# Mutations in a nanobody designed against a clan AA aspartic protease

The target is a clan AA aspartic protease from a Chloroflexota bacterium.

Target sequence: MLTGRINNLQARVTVEILDSNGQSNPIEVLLDTGFDGQLSLPVFVVRQFNLGRGILRFGELADGTQVQFMSYRATVLWDGQRRQVEVIESGNDPLLGMELLLGSRVTLEVRDGGPVTITPLP

Starting nanobody, numbered sequentially along the chain: EVQLQASGGGLVQAGGSLRLSCAASRSIYAFLITGWYRQAPGKQRELVASISLLGITNYPDSVKGRFAISRDNAENTVYLQMNSLKPEDTAVYYCNTASFRGRNFWGQGTQVTVSS

Co-folded model of the target and the binder:
């Protein structure tokens, strides 16, 4: 089970990410149903955790114009188990996306300080 | 689905400036890349600016040095600052965003008219 709280009308949960030394590092991430990837982290966090060699990826605009971005492999603790995830390097706050939430029930009590929980679907 | 709304168009004299906004119906800072396009009557739609997750920008030569794209994550909005406008910049301007998994979303357009 992952847990978090509603604050300033945003659902934030704590995710534990393993660094290159195998040490667990808690980080708050914004639960964002509009993000269709797994995990997005700021550049400085990616470097601080030393997530290893990045992989250059290409995105495509509607006219076929290609743009570059970096992704990384990382390990998170998800429901008490190690799970390998793809991290997109960004200039924004950390995000938790729908691809990582796949197979989960997300429960929110939308009020200031309201709980957020993420549990597996049966 | 996210909906994008481009706004801020209008009539401006040549040499003037306009600032367009692309606001999302929901958070847009999770998108991989945002682009501004324009289409003049009888012409094909063309890219005029793009900005990536890391803030890397690109412009075609026709607008380089005159147009600037920027992002305000707190407002979930991407802007296009258009300076030194010319009559040939007259067009309907659209924004587009692409997700990490390659889905594309278009905004409704906003008219920019530059008089000589």
């Amino acid at each position: 089970m992952l847990t978090g709280r509603i604050n300033n009308l945003q659902a934030r949960v704590t995710v534990e990410i393993l660094d290159s030394n195998g040490q667990s590092n808690p980080i708050e991430v914004l639960l964002d149903t509009g993000f269709d990837g797994q995990l997005s982290l700021p550049v400085f966090v990616v470097r601080q955790f030393n997530l290893g060699r990045g992989i250059l990826r290409f995105g495509e605009l509607a006219d076929g114009t290609q743009v570059q971005f970096m992704s990384y492999r990382a390990t998170v603790l998800w429901d008490g188990q190690r799970r390998q995830v793809e991290v997109i390097e960004s200039g924004n706050d950390p995000l938790l996306g729908m691809e990582l939430l796949l197979g989960s029930r997300v429960t929110l009590e939308v009020r200031d300080g309201g709980p957020v929980t993420i549990t597996p679907l049966p | 689905e996210v909906q994008l709304q481009a706004s801020g168009g209008g009539l401006v004299q040549a040499g003037g400036s306009l600032r367009l906004s692309c606001a999302a119906s929901r958070s847009i800072y999770a998108f991989l890349i945002t682009g501004w396009y324009r289409q003049a009557p009888g012409k094909q739609r063309e890219l005029v600016a793009s900005i990536s997750l890391l803030g890397i920008t690109n412009y075609p030569d026709s607008v380089k040095g005159r147009f600037a794209i920027s992002r305000d994550n707190a407002e979930n909005t991407v802007y296009l600052q258009m300076n030194s406008l010319k009559p040939e910049d007259t067009a309907v301007y659209y924004c587009n965003t692409a997700s990490f998994r390659g889905r594309n979303f278009w905004g409704q357009g906003t008219q920019v008219t530059v008089s000589s």

All structures and binding outcomes described here are computed predictions, not measurements.

## A98L

The A98L mutation is predicted to leave affinity for the target about unchanged. In the binder's CDR3, Ala98 only grazes target Glu60, whereas the longer leucine reaches target Leu61. Binder Arg101 also settles against target Glu99. The added packing brings no evident benefit, and the starting design remains the current lead.

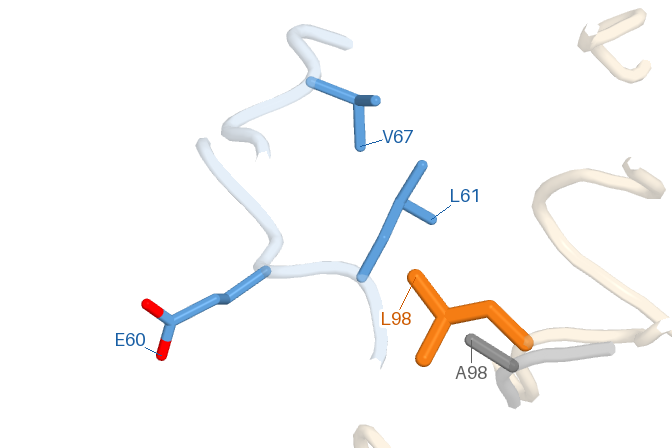
A98L beside target Glu60, Leu61 and Val67, with the old side chain in gray, the new one in orange and target residues in blue. The close-ups each come from a single predicted structure, whose polar contacts are dashed; the text counts only contacts that most of the models share.

## A30F

The A30F mutant looks, in prediction, like neither a better nor a worse binder than the current lead. Ala30 in CDR1 rests against target Phe35. Phenylalanine keeps that contact and extends it to target Gly34, while binder Asn96 gains a hydrogen bond to the backbone of target Ala62. The ring fits in this background, but it is not carried forward.

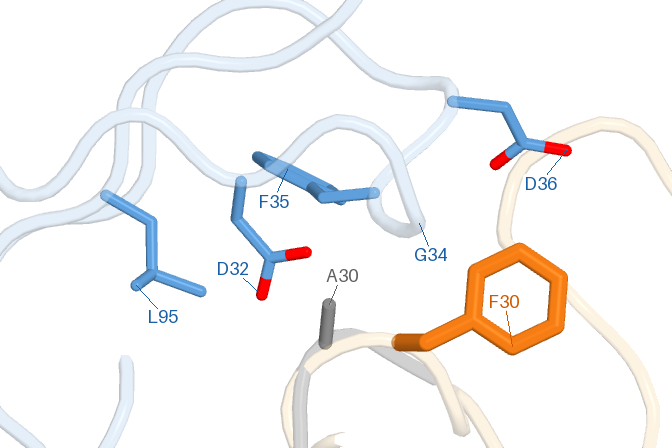
A30F with target Gly34, Phe35 and Leu95.

## S50R

S50R is flagged for a predicted loss of affinity. Ser50 in CDR2 lies just within reach of target Leu61, and with arginine in its place the nanobody cannot be positioned reliably on the target. A long, charged side chain may be a poor neighbor for that leucine, although no dependable structure supports this inference. Ser50 stays.

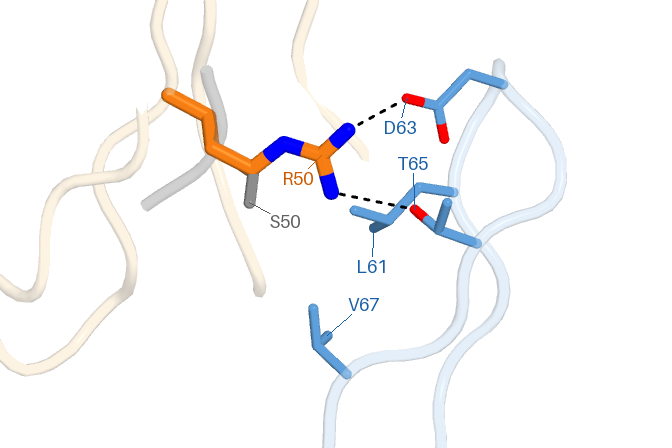
S50R with target Leu61, Asp63, Thr65 and Val67.

## Y29A

Once Y29A is introduced, binding is expected to increase relative to the current lead. At this CDR1 position, both tyrosine and alanine lie against target Asn92 and make a backbone hydrogen bond to it, so neither interaction needs the ring. Binder Arg71 gains a hydrogen bond to the same asparagine. A smaller side chain may let the loop settle more easily, and this mutant becomes the current lead.

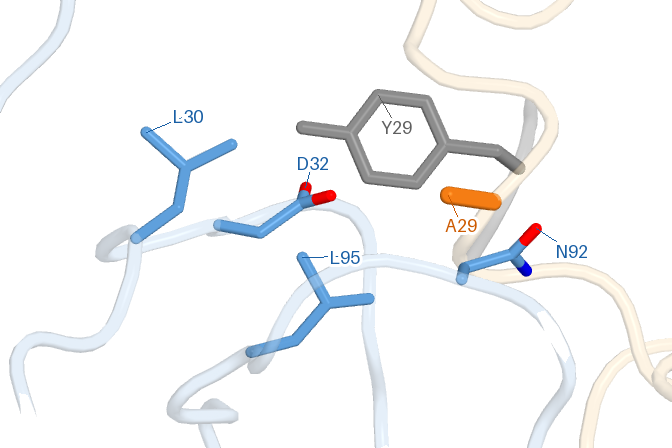
Y29A with target Leu30, Asp32, Asn92 and Leu95.

## S99I

With S99I, predicted affinity stays about where it was. Ser99 in CDR3 hydrogen-bonds to target Asp36, while isoleucine has no hydroxyl and finds no lasting contact. The hydrogen bonds from binder Phe100 to target Asp36 and binder Arg71 to target Asn92 also disappear, as does the contact of binder Leu32 with target Gly59. New packing of binder Tyr37 and Asn96 against target Leu61 may offset these losses. The mutation is not kept.

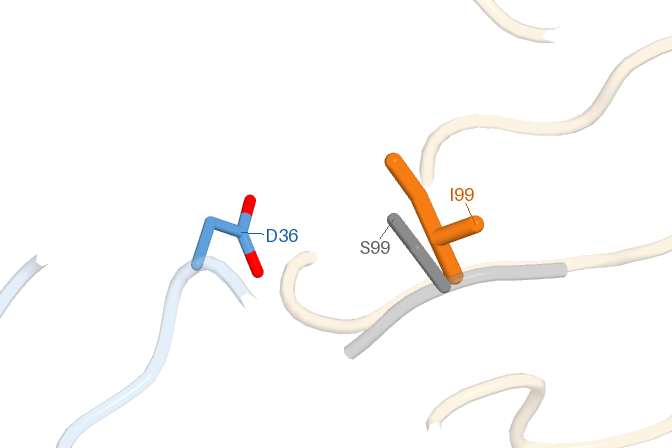
S99I with target Asp36.

## L53S

The L53S mutation boosts predicted affinity for the target. Leu53 in CDR2 leans on target Ser90; serine gives up that contact but keeps the main-chain hydrogen bond with target Gly91. A small polar residue may suit this polar stretch better than a hydrophobic one.

Elsewhere, binder Arg101 gains a salt bridge with target Glu86, though it also approaches the like-charged target Arg57. Binder Tyr37 gains a hydrogen bond to the backbone of target Ala62, and binder Phe100 loses its backbone bond to target Asp36. L53S joins Y29A in the current lead.

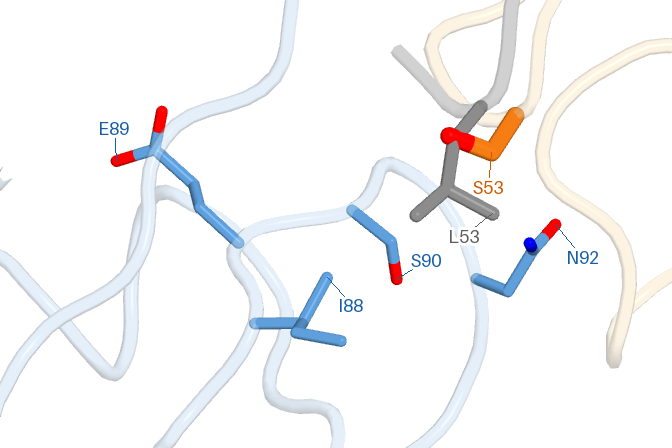
L53S with target Ile88, Glu89, Ser90 and Asn92.

## A30F on the Y29A/L53S background

The A30F mutant now looks like a far worse binder than the current lead in the prediction. The ring only skims target Phe35 and Leu95, where alanine sat against Phe35. Binder Ala29 loses its packing with target Asn92, binder Ser53 loses its main-chain bond with target Gly91, and hydrogen bonds around target Ala62 and Asp63 rearrange. Since the starting design tolerates the same mutation, the room at binder position 30 appears to depend on the surrounding loops. The lead is unchanged.

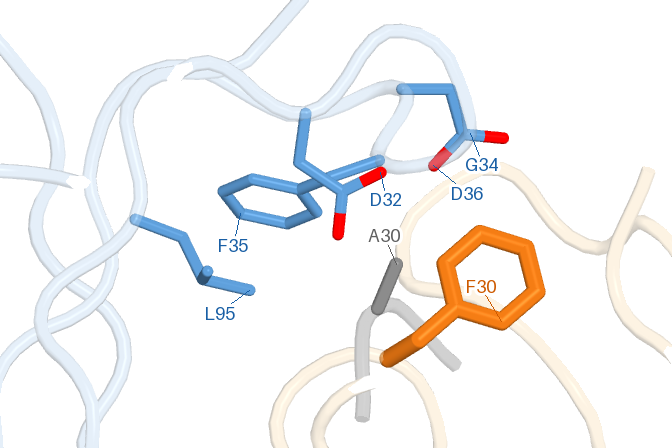
A30F with target Asp32, Gly34, Phe35 and Leu95.

## F31Y

F31Y is flagged as having little predicted effect on affinity. Phenylalanine and tyrosine at this CDR1 position both make only glancing contact with target Gly34. The added hydroxyl finds no partner on the target, and Phe31 is retained.

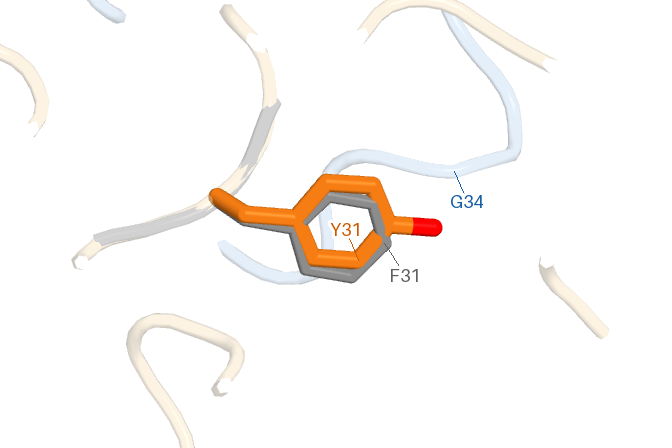
F31Y with target Gly34.

## A30G and N104H

Once A30G and N104H are introduced together, binding is expected to increase greatly relative to the current lead. In CDR1, Gly30 trades alanine's packing against target Phe35 for light contact with target Asp32, Gly34, Phe35 and Leu95. In CDR3, His104 keeps asparagine's contact with target Ala62, adds target Leu61, and hydrogen-bonds to the backbone of target Glu60.

Binder Arg26 also gains a salt bridge with target Asp32, binder Ser50 meets target Leu61, and binder Phe100 recovers its backbone bond to target Asp36. Glycine may ease the fit of CDR1, while histidine offers both a flat surface and a polar nitrogen. This mutant cannot separate their contributions, and both enter the current lead.

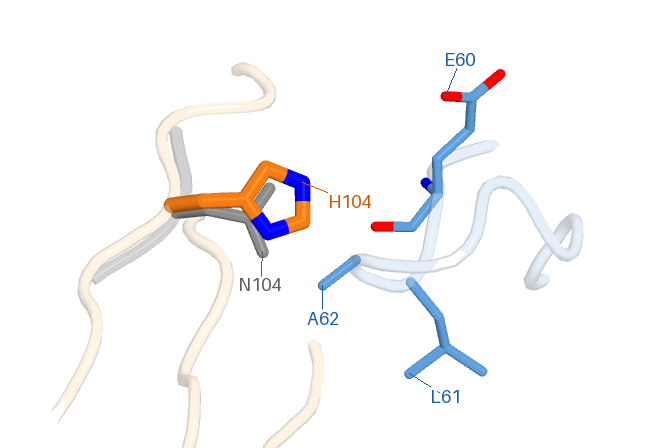
N104H with target Glu60, Leu61 and Ala62.

## S27T and F100M

With S27T and F100M, predicted affinity falls sharply. Position 27 in CDR1 stays at the fringe of target Asp32. In CDR3, Phe100 lies against target Phe35, Phe69 and Ile88; methionine keeps the latter two and the backbone bond to target Asp36 but loses Phe35. Binder Leu32 also parts from target Gly59 and Val67. A flexible chain may fill this hydrophobic patch less well than a ring, although S27T could share responsibility. Neither mutation is kept.

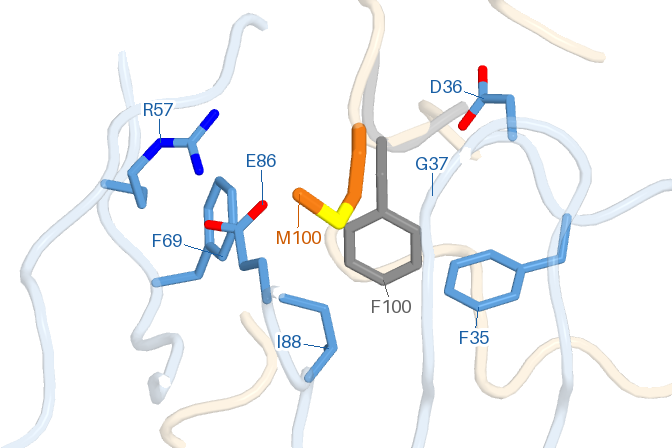
F100M with target Phe35, Asp36, Phe69 and Ile88.

## N96D

The N96D mutation is predicted to compromise affinity severely. Asn96 in CDR3 sits against target Ala62, which aspartate hardly reaches, and the salt bridge between binder Arg26 and target Asp32 is lost. Asparagine and aspartate are nearly the same size, so charge is a plausible cause: a carboxylate may be unfavorable beside a target segment bearing Glu60 and Asp63. Asn96 stays.

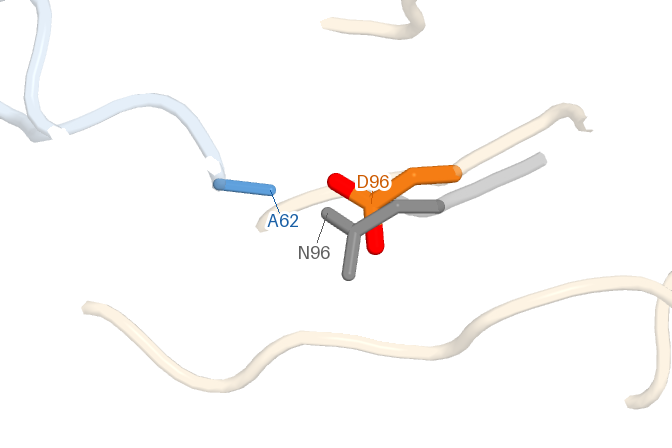
N96D with target Ala62.

## R26S

As modelled, the R26S mutant looks like neither a stronger nor a weaker binder than the current lead. Arg26 in CDR1 forms a salt bridge with target Asp32, hydrogen-bonds to target Thr33 and lies against target Gly34. Serine retains only a faint contact with that glycine. New hydrogen bonds from binder Ser27 to target Asp32 and from binder Arg71 to target Asn92 may compensate. The lead keeps Arg26.

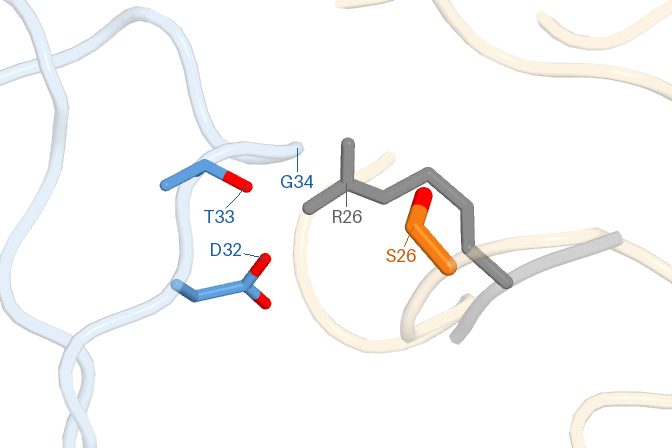
R26S with target Asp32, Thr33 and Gly34.

## S50R and F100V

The pair S50R and F100V is flagged for a large predicted loss of affinity. In the current lead, binder Ser50 contacts target Leu61, and binder Phe100 covers target Phe35, Phe69 and Ile88. The mutant yields no trustworthy binding arrangement, so its contacts are unknown. Valine may be too short for the patch, but S50R alone already unsettles the starting design, and the loss cannot be assigned to F100V. Both are set aside.

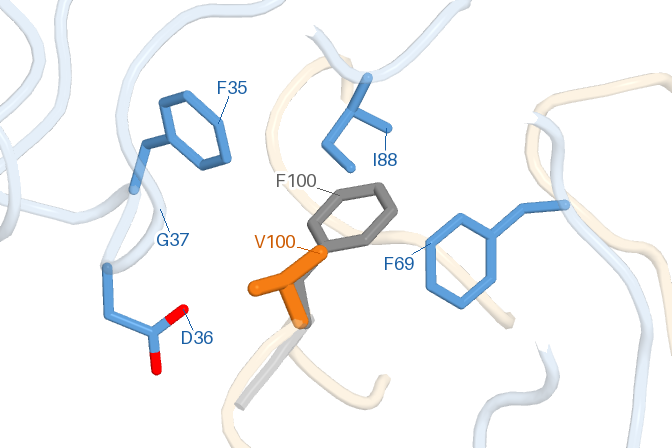
F100V with target Phe35, Asp36, Phe69 and Ile88.

## R26L

Once R26L is introduced, binding is expected to decrease relative to the current lead. Leucine keeps the contact with target Gly34 but cannot make arginine's polar bonds to target Asp32 and Thr33. Binder Ser27 again bonds to target Asp32, while binder Tyr37 and Ser50 lose their packing with target Asp63 and Leu61, respectively. Serine gives up the same polar bonds without penalty, so the cost may come from these other losses or from placing a hydrophobic group beside a polar loop. Arg26 stays.

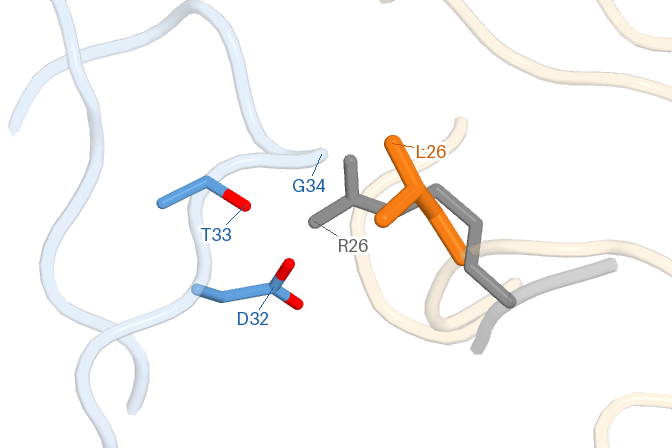
R26L with target Asp32, Thr33 and Gly34.

## G30I

With G30I, computed affinity falls steeply. Binder Gly30 lightly touches target Asp32, Gly34, Phe35 and Leu95, whereas isoleucine holds no stable contact and the nanobody shifts on the target. Binder Arg26 loses its contacts with target Asp32, Thr33 and Gly34. Binder Ile33 moves onto target Gly59 and Glu60, and binder Tyr37 bonds to target Asp63. The branched side chain probably does not fit the original arrangement, and Gly30 is retained.

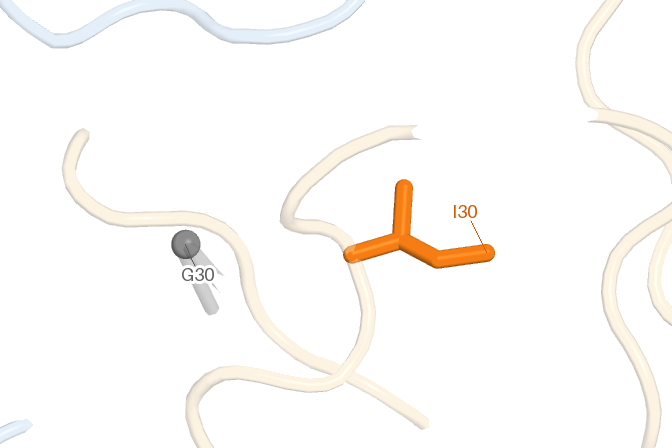
G30I with the previous binder superimposed on the new pose and no target residue near enough to draw.

## F100Y

The F100Y mutation is predicted to boost affinity for the target. Tyrosine preserves this CDR3 position's packing with target Phe35, Phe69 and Ile88 and its backbone bond to target Asp36. No new bond appears for the hydroxyl, and binder Tyr37 loses its packing with target Asp63, so the contacts do not explain the gain. F100Y enters the current lead.

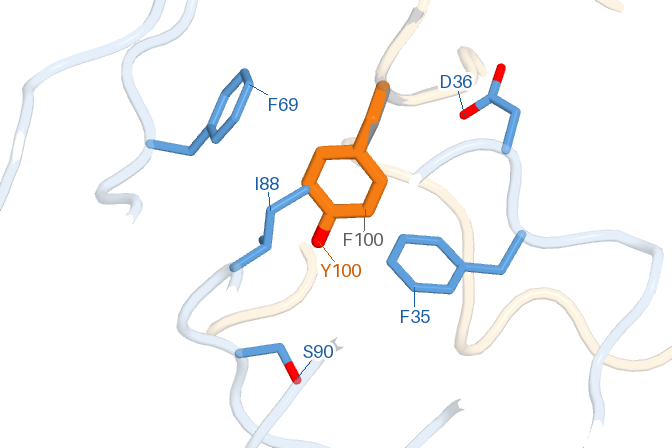
F100Y with target Phe35, Asp36, Phe69, Ile88 and Ser90.

## G30A

The G30A mutant looks like a far weaker predicted binder than the current lead. The restored methyl group meets target Phe35 again, but binder Phe31 loses its packing with target Gly34 and binder Arg101 loses its salt bridge with target Glu86. Even a methyl may be enough to disturb the fit of CDR1. This reversion isolates position 30 and suggests that glycine contributes to the gain seen with A30G and N104H. The lead keeps Gly30.

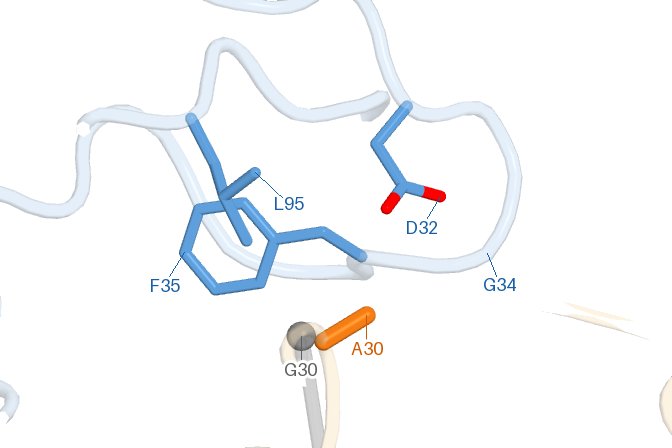
G30A with target Asp32, Gly34, Phe35 and Leu95.

## The design with Y29A, A30G, L53S, F100Y and N104H

The best design overall carries these five mutations. It is predicted to bind far better than the starting nanobody, and its interface is modelled with confidence.

Final sequence: EVQLQASGGGLVQAGGSLRLSCAASRSIAGFLITGWYRQAPGKQRELVASISSLGITNYPDSVKGRFAISRDNAENTVYLQMNSLKPEDTAVYYCNTASYRGRHFWGQGTQVTVSS

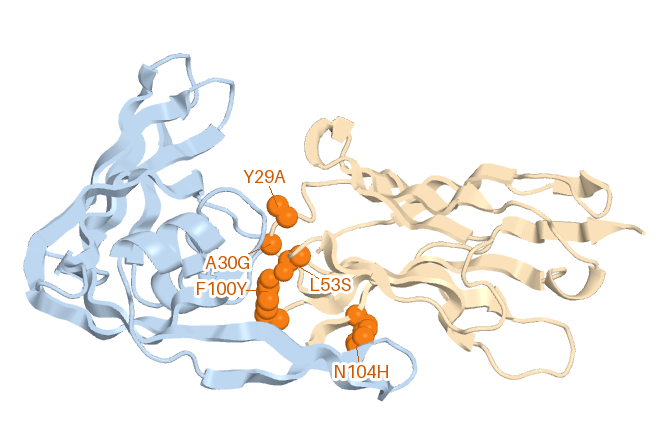
The whole final complex, with the target in pale blue, the binder in pale orange and side chains that differ from the start as orange spheres.

## What the predictions favor against this target

The predictions favor an aromatic residue at binder position 100, tyrosine over phenylalanine, against target Phe35, Phe69 and Ile88. Around it, binder Ser99, Arg101 and Arg103 engage target Asp36, and Arg101 also pairs with target Glu86 and Glu99. The target segment from Gly59 to Phe69 is met by largely hydrophobic binder residues: Leu32, Ile33, Tyr37, Leu47 and Trp106. Binder His104 adds packing and a hydrogen bond there, though it is never tested alone.

Small side chains are favored where the binder's loops meet target Phe35, Gly91 and Asn92: alanine at 29, serine at 53 and especially glycine at 30. Binder position 26 accepts the polar residues arginine and serine, while extra bulk at 31, 98 or 99 brings no predicted gain.

The predictions argue against replacing binder Gly30, even with alanine, and against leucine at 26, arginine at 50 and aspartate at 96. Methionine and valine at 100 are also suspect, although each appears only alongside another mutation.